# Nanobody Design Review: M67 Family Metallopeptidase

The target is the M67 family metallopeptidase from an Acidobacteriota bacterium; the chain shown may be one domain of it.

Target sequence: MGKVITIPNEINQDLIRQAEMESPKECCGLLGGNDGLVSSRYPLLNRAAIPETSYFAAPDELFRAIKLMRERGEELIAIYHSHPKTDPYPSRKDLDMAFYAQAVYLIISLKNDASARAFTIVSPKVSEVEIKII

Starting nanobody sequence: QVQLVESGGGLVQPGGSLRLSCAASGSLFRYFNHGWYRQAPGEQRESVASMGYTGRTNYADSVKGRFTISRDNAKNTVALQMNSLKPEDTAVYYCHALLELLGSTLTYWGQGTQVTVSS

A model of the two together, with the target as the first chain:
Amino acid sequence: MGKVITIPNEINQDLIRQAEMESPKECCGLLGGNDGLVSSRYPLLNRAAIPETSYFAAPDELFRAIKLMRERGEELIAIYHSHPKTDPYPSRKDLDMAFYAQAVYLIISLKNDASARAFTIVSPKVSEVEIKII
Amino acid sequence: QVQLVESGGGLVQPGGSLRLSCAASGSLFRYFNHGWYRQAPGEQRESVASMGYTGRTNYADSVKGRFTISRDNAKNTVALQMNSLKPEDTAVYYCHALLELLGSTLTYWGQGTQVTVSS
Repeated sequence: MGKVITIPNEINQDLIRQAEMESPKECCGLLGGNDGLVSSRYPLLNRAAIPETSYFAAPDELFRAIKLMRERGEELIAIYHSHPKTDPYPSRKDLDMAFYAQAVYLIISLKNDASARAFTIVSPKVSEVEIKII
Repeated sequence: QVQLVESGGGLVQPGGSLRLSCAASGSLFRYFNHGWYRQAPGEQRESVASMGYTGRTNYADSVKGRFTISRDNAKNTVALQMNSLKPEDTAVYYCHALLELLGSTLTYWGQGTQVTVSS
């Protein structure tokens, strides 16, 4: 049985809006929830030196997001970022940064129409995760 | 947020054993890389043992075969079993946790627990 991440339609639209508003910079953030069901989006400012092809969230802003996730009784469901000009598939840099075999990595692409794919990564192996919009 | 609290230090004779425990609080415990570091007076803090979130372990050469790091995700605890202790193991031992997320490294340290190996 394949892994599934379930995203409410309103959160899916917020992800696309964030990616579009930040383009040509990559956007990033976290999705929180329980049992594979997303209940909250935690957008984070991309503070990378070259934000068009990389992402970096400042430690203090990340701490605050994690604290709020804990206060809401949520677990980390996915780590997301956008590819404004490339396909929704992990780059080599994304593979090198994917430390957590159990984590879902969600990538939003704006290359053509907005689209998203999700993965688990045990480098160098990439396995697709089904996205269910409800 | 993560808070790290060590326990289990004390005075022991050479050849003896101690078990250090590190209790953590907060969410995301299962994503943390954990470690034990030690610092003797006048020396730099050095890594002793580490355990990645997947369970992969590494040990300093000076402790291999004598020390074992372990993790209990249900209790949010990390332990260091120290056997065949030597006077050279005398130090303050620190629990360490590290999370690498969105390009950032979040690092947490305990306050330390004294281990003294002396006859």

Residues are numbered sequentially along each chain. Every structure and every statement about binding here comes from computation, not from experiment.

## 1. E100L/L106F

As far as binding the target goes, E100L/L106F was predicted to be strongly detrimental, so the starting design remained the working design. In it, the binder's Glu100 lay against the target's Phe99 and its backbone hydrogen-bonded to Tyr100, while the binder's Leu106 sat on Pro59, Leu62 and Phe63. With both changes in place, no reliable placement emerged, so new contacts cannot be described. Phe is bulkier than Leu and may have fitted poorly at 106, but the pair does not show which change did the harm.

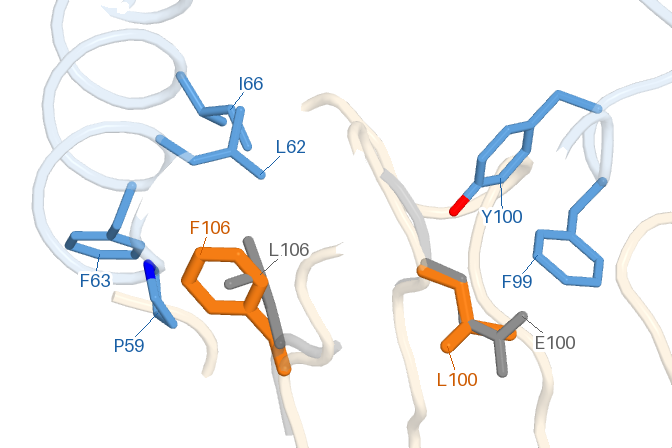
Close-up of E100L/L106F, with the old side chains in gray, the new ones in orange and target residues, including Pro59, Leu62, Phe63, Phe99 and Tyr100, in blue. These views use one predicted model apiece and draw its polar contacts as dashes; a bond that most other predictions lack is treated as absent in the text.

## 2. S104Y

If S104Y was made, the binder was predicted to bind the target far worse, and the change was dropped. In the working design, the side chain of the binder's Ser104 hydrogen-bonded to the backbone of the target's Ala57. The model gave no trustworthy position for Tyr104. Tyr is much larger than Ser, and a likely reason is that this spot had little room for the extra bulk.

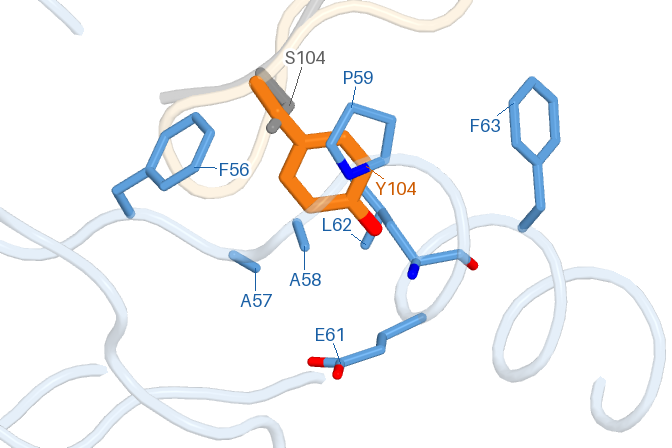
Close-up of S104Y, laid onto the earlier design's pose, near target residues Ala57, Ala58, Pro59 and Leu62.

## 3. L102M

The way I see it, L102M was a predicted gain for binding, and it was carried forward into the working design. The binder's Leu102 had touched the target's Gly29, Leu30, Tyr55, Ala57 and Ile79. Met102 kept all of these and added Cys28, Leu44 and Leu62, while the backbone-to-backbone hydrogen bond with Ala57 stayed. The longer, still nonpolar side chain probably helped by covering more of this largely greasy surface.

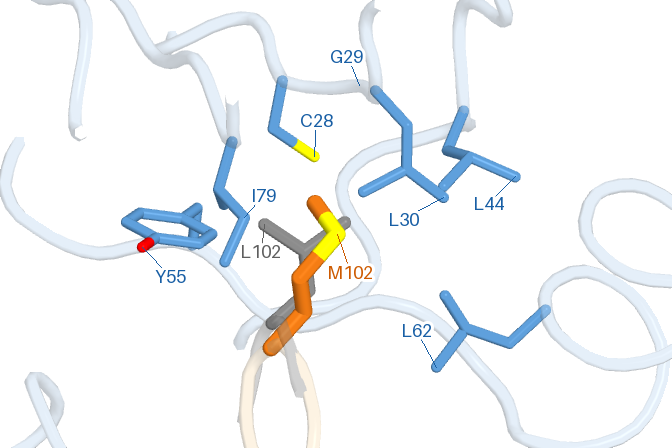
Close-up of L102M, with target residues Cys28, Gly29, Leu30, Leu44, Tyr55, Leu62 and Ile79.

## 4. Y31K/S104R

Taken as a pair, Y31K/S104R appeared to disfavor binding strongly in the predictions, and the working design stood. There, the binder's Tyr31 rested on the target's Leu76, Tyr100 and Ala103. Ser104 hydrogen-bonded through its side chain to the backbone of Ala57 and also touched Pro59. The changed binder could not be placed with confidence. Each change put a long, charged side chain where a neutral one had been, which may have suited neither spot, but their effects cannot be separated.

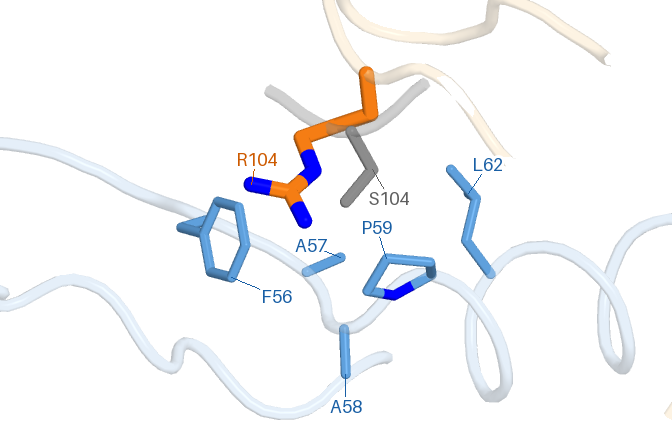
Close-up of S104R, one of the two changes, near target residues Phe56, Ala57, Ala58, Pro59 and Leu62.

## 5. G103S/L106Q

The G103S/L106Q variant was predicted to show far weaker binding than the working design, which was kept. The binder's Gly103 had made only slight contact with the target's Phe56 and Met97, whereas Leu106 sat on Leu62 and Phe63. No dependable pose was found for the new pair. Polar Gln is a poor match for those greasy target residues, which may be part of the reason, though a contribution from Ser103 cannot be excluded.

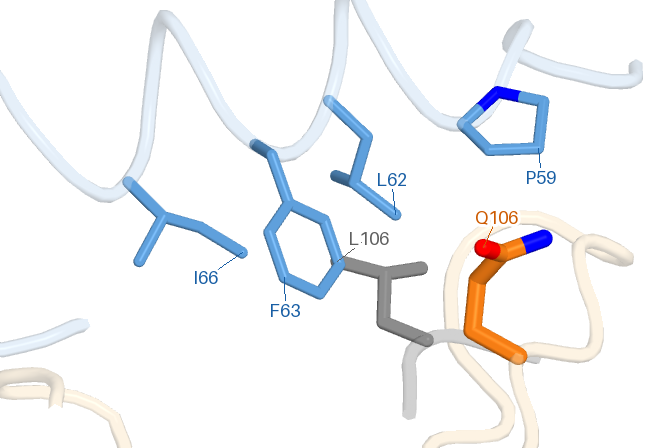
Close-up of L106Q, one of the two changes, near target residues Pro59, Leu62, Phe63 and Ile66.

## 6. M102W

As far as binding the target goes, M102W was predicted to be strongly detrimental, and Met102 stayed. That binder residue touched the target's Cys28, Gly29, Leu30, Leu44, Tyr55, Ala57, Leu62 and Ile79, and shared a backbone-to-backbone hydrogen bond with Ala57. Trp102 had no confident placement, so its own contacts are unknown. The wide, rigid Trp ring system may simply have been too large for a space that flexible Met could fill.

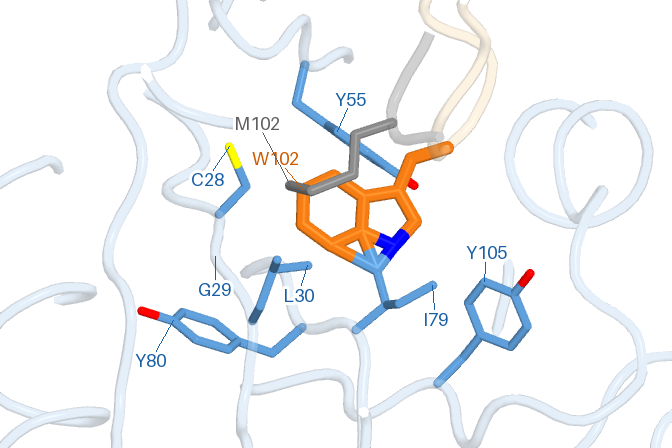
Close-up of M102W, with target residues Cys28, Gly29, Leu30, Tyr55, Ile79 and Tyr80.

## 7. Y31F/M102L

If Y31F/M102L was made, the binder was predicted to bind the target worse, so neither change was kept. Phe31 still touched the target's Leu76 and Tyr100, but exchanged Ala103 for Gln102. Leu102 gave up Cys28, Leu44 and Leu62 while keeping the backbone hydrogen bond with Ala57. Since L102M alone had been a predicted gain, undoing it with the shorter Leu probably contributed to the loss. The part played by Phe31, which lacks Tyr's hydroxyl, remains open.

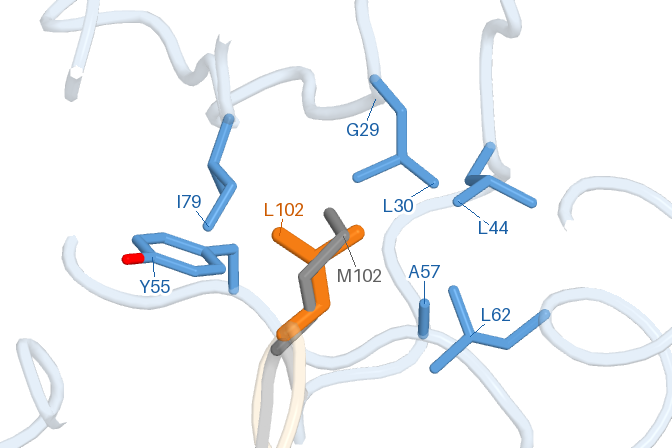
Close-up of M102L, one of the two changes, with target residues Gly29, Leu30, Leu44, Tyr55, Ala57, Leu62 and Ile79.

## 8. L101K

The way I see it, L101K was a large predicted loss for binding, and the working design was unchanged. The binder's Leu101 lay against the target's Leu62 and Ile79, both nonpolar. The model offered no firm position for Lys101. The likeliest explanation is charge: Lys carries a positive one, and these two neighbors offer nothing to balance it.

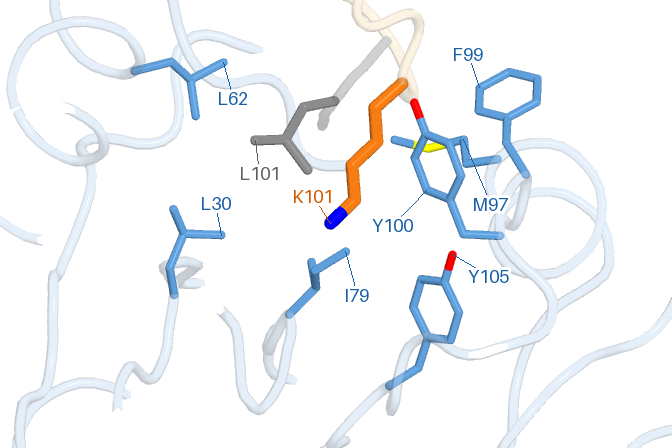
Close-up of L101K, laid onto the earlier design's pose, near target residues Leu30, Leu62, Ile79 and Tyr100.

## 9. S27I/L106M

Taken together, S27I/L106M appeared to disfavor binding in the predictions, and both changes were dropped. The binder's Ser27 had touched the target's Met69 and Arg70, with its side chain hydrogen-bonded to the backbone of Glu74. Ile27 touched Ile66, Lys67 and Arg70 instead, and its hydrocarbon side chain could not replace that hydrogen bond. Met106 touched Pro59 and Leu62 but lost Phe63. Elsewhere, the binder's Leu28 lost Leu76 and its Tyr108 lost Phe63. The missing hydrogen bond may have mattered, but the two changes were not separated.

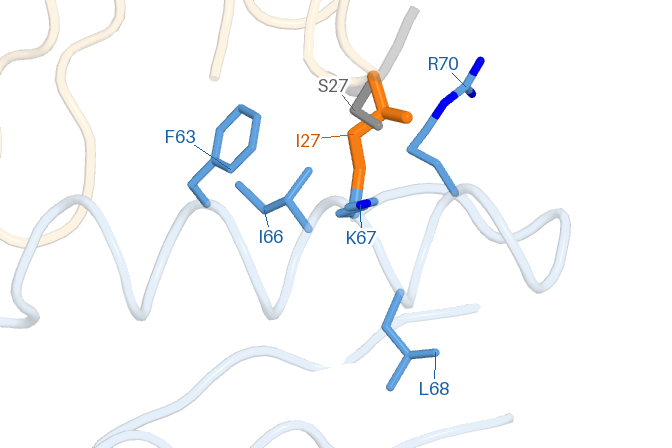
Close-up of S27I, one of the two changes, with the old binder laid onto the new pose, near target residues Ile66, Lys67 and Arg70.

## 10. L28F/R30K

The L28F/R30K variant was predicted to show stronger binding than the working design, and it took that design's place. The binder's Phe28 kept Leu28's contacts with the target's Ile66 and Leu76 and added Met69. Lys30 settled against Gln102, where Arg30 had made only slight contact with Glu75 and Gln102. Phe's larger nonpolar surface may explain some of the gain, but the share owed to each change is unknown.

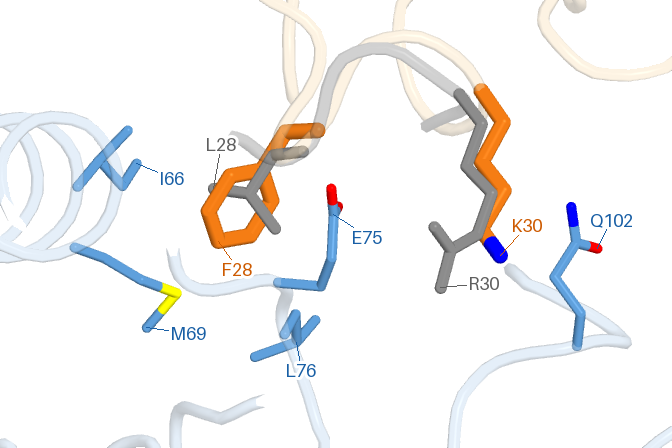
Close-up of L28F/R30K, with target residues Ile66, Met69, Glu75, Leu76 and Gln102.

## 11. L106E

As far as binding the target goes, L106E was predicted to be strongly detrimental, and Leu106 was retained. It touched the target's Pro59, Leu62 and Phe63. Glu106 had no pose worth trusting. Here the position was changed alone, so the loss belongs to this substitution. A negative charge facing three nonpolar target residues is the probable cause.

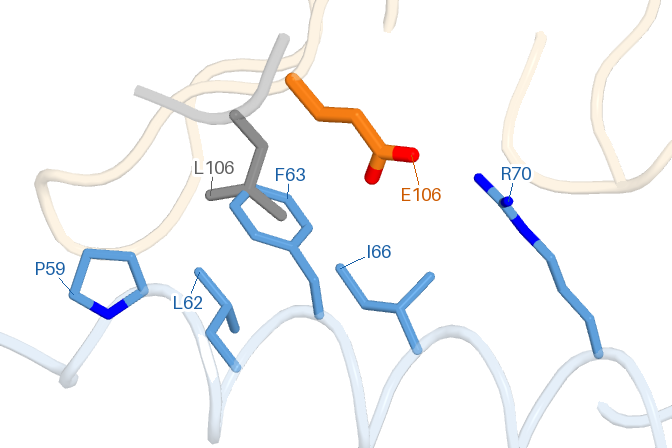
Close-up of L106E, near target residues Pro59, Leu62, Phe63 and Ile66.

## 12. S27G/F28V

If S27G/F28V was made, the binder was predicted to bind the target worse, so the working design held. Ser27's side-chain hydrogen bond to the backbone of the target's Glu74 disappeared; Gly27 instead made a backbone hydrogen bond to Arg70. Val28 touched Ile66 and Lys67, losing Met69 and Leu76. The binder's Lys30 gained a salt bridge with Glu75, but Tyr53 lost its hydrogen bond to the backbone of Phe99. Val's smaller surface may have contributed, though the pair leaves the blame shared.

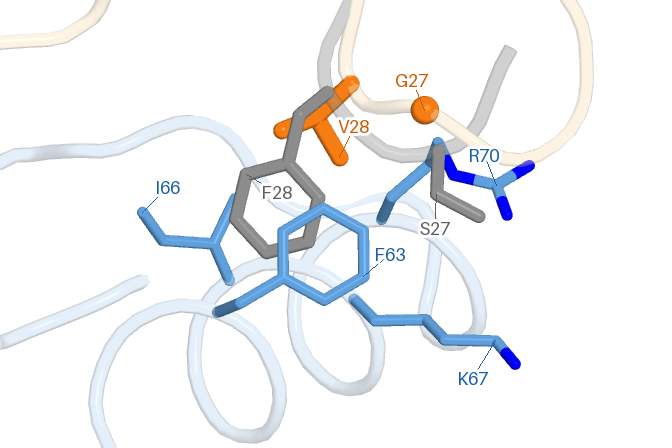
Close-up of S27G/F28V, with the old binder laid onto the new pose, near target residues Phe63, Ile66, Lys67 and Arg70.

## 13. N33S/E100M

The way I see it, N33S/E100M was a predicted gain for binding, and both changes were carried forward. Neither Asn33 nor Ser33 made a steady contact with the target. Met100 retained Glu100's contact with the target's Phe99 and its backbone hydrogen bond to Tyr100. Elsewhere, the binder's Lys30 gained a backbone hydrogen bond to Gln102, while Gln1 lost one to Arg70 and Tyr53 lost its bond to the backbone of Phe99. These mixed contacts do not explain the gain, nor do they assign it to either change.

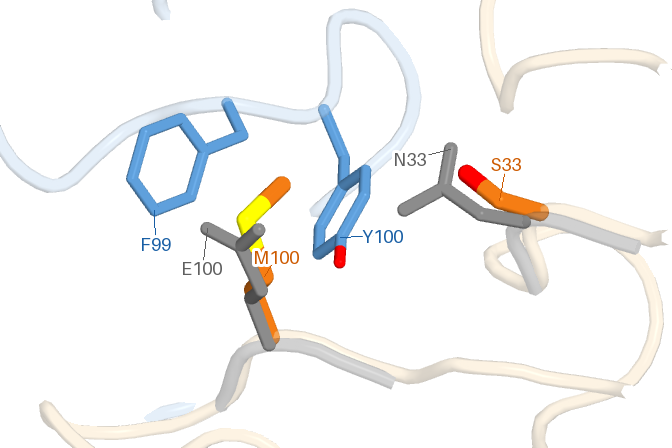
Close-up of N33S/E100M, with target residues Phe99 and Tyr100.

## 14. M102H

Taken on its own, M102H appeared to disfavor binding strongly in the predictions, and Met102 stayed. His102 kept the target's Cys28, Gly29, Tyr55, Ala57 and Ile79, along with the backbone-to-backbone hydrogen bond to Ala57. It lost Leu30 and Leu44 but gained side-chain hydrogen bonds to the backbones of Gly29 and Tyr80. Those new bonds evidently did not compensate in the model, perhaps because His is more polar than this mostly greasy surface favors.

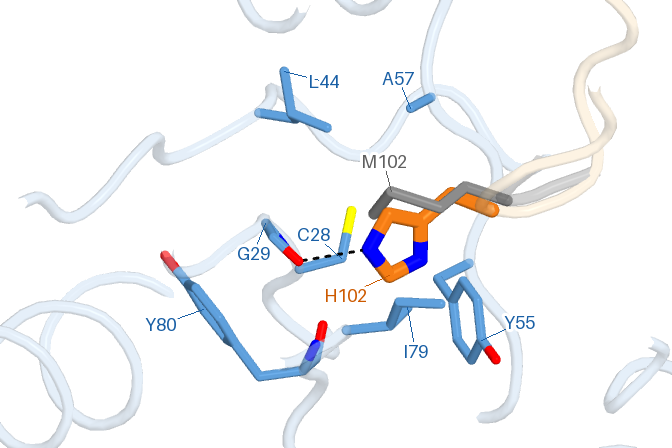
Close-up of M102H, with target residues Cys28, Gly29, Leu44, Tyr55, Ala57, Ile79 and Tyr80.

## 15. Y31H

The Y31H variant was predicted to show far weaker binding than the working design, so Tyr31 was kept. Tyr31 had touched the target's Leu76, Tyr100, Gln102 and Ala103; His31 held only Tyr100. The neighboring binder residue Lys30 also lost its backbone hydrogen bond to Gln102. His has a smaller, more polar ring, which probably covered this patch less well.

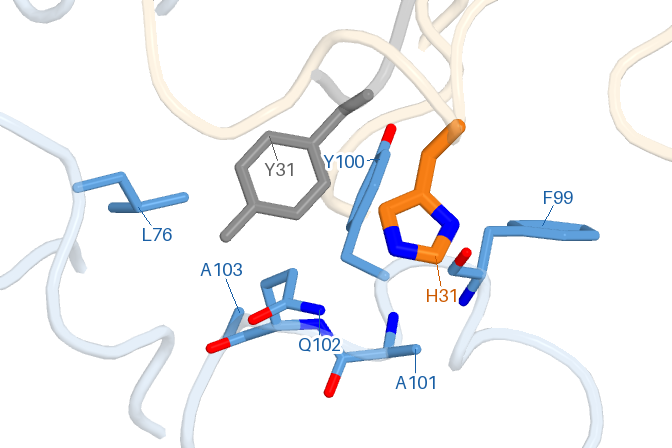
Close-up of Y31H, with target residues Leu76, Tyr100, Gln102 and Ala103.

## The overall best

The best design overall combined L28F, R30K, N33S, E100M and L102M. It was predicted to bind far better than the starting design, with moderate confidence in its modelled interface.

Final nanobody sequence: QVQLVESGGGLVQPGGSLRLSCAASGSFFKYFSHGWYRQAPGEQRESVASMGYTGRTNYADSVKGRFTISRDNAKNTVALQMNSLKPEDTAVYYCHALLMLMGSTLTYWGQGTQVTVSS

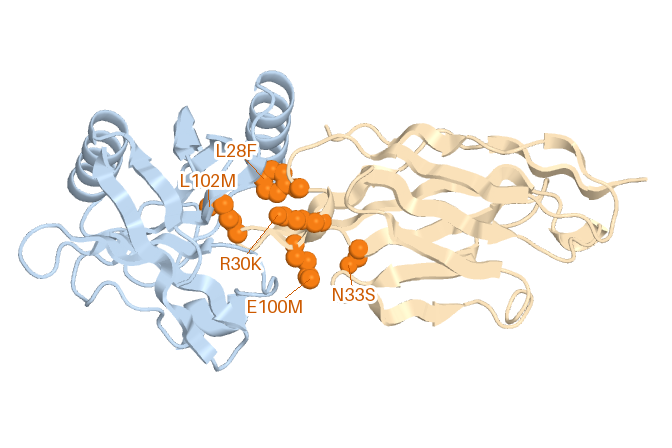
The whole final complex, with the target in pale blue, the binder in pale orange and the side chains that differ from the start as orange spheres.

## What this target wants from a binder

The predictions favor a nonpolar core from the binder's third loop. At 102, they favor Met, long and flexible enough to reach from the target's Cys28 to Ile79; Leu covered less, and Trp and His fared much worse. At 101, Leu suits Leu62 and Ile79, and Lys should be avoided. At 106, Leu is the safest choice against Pro59, Leu62 and Phe63. Glu failed there alone, while Phe, Gln and Met lost only alongside other changes.

At 104, the predictions favor small Ser, which can hydrogen-bond to the backbone of Ala57. Tyr did badly alone, and Arg did badly in a pair.

In the first loop, Tyr31 is favored against Leu76, Tyr100, Gln102 and Ala103. His was a clear liability, while the evidence against Lys and Phe is shared with other changes. Phe28 looks favorable over Ile66, Met69 and Leu76, and Ser27 beside Glu74 is worth keeping, though both lessons rest on paired changes. So do the benefits of Lys30, Ser33 and Met100, which would each need testing alone.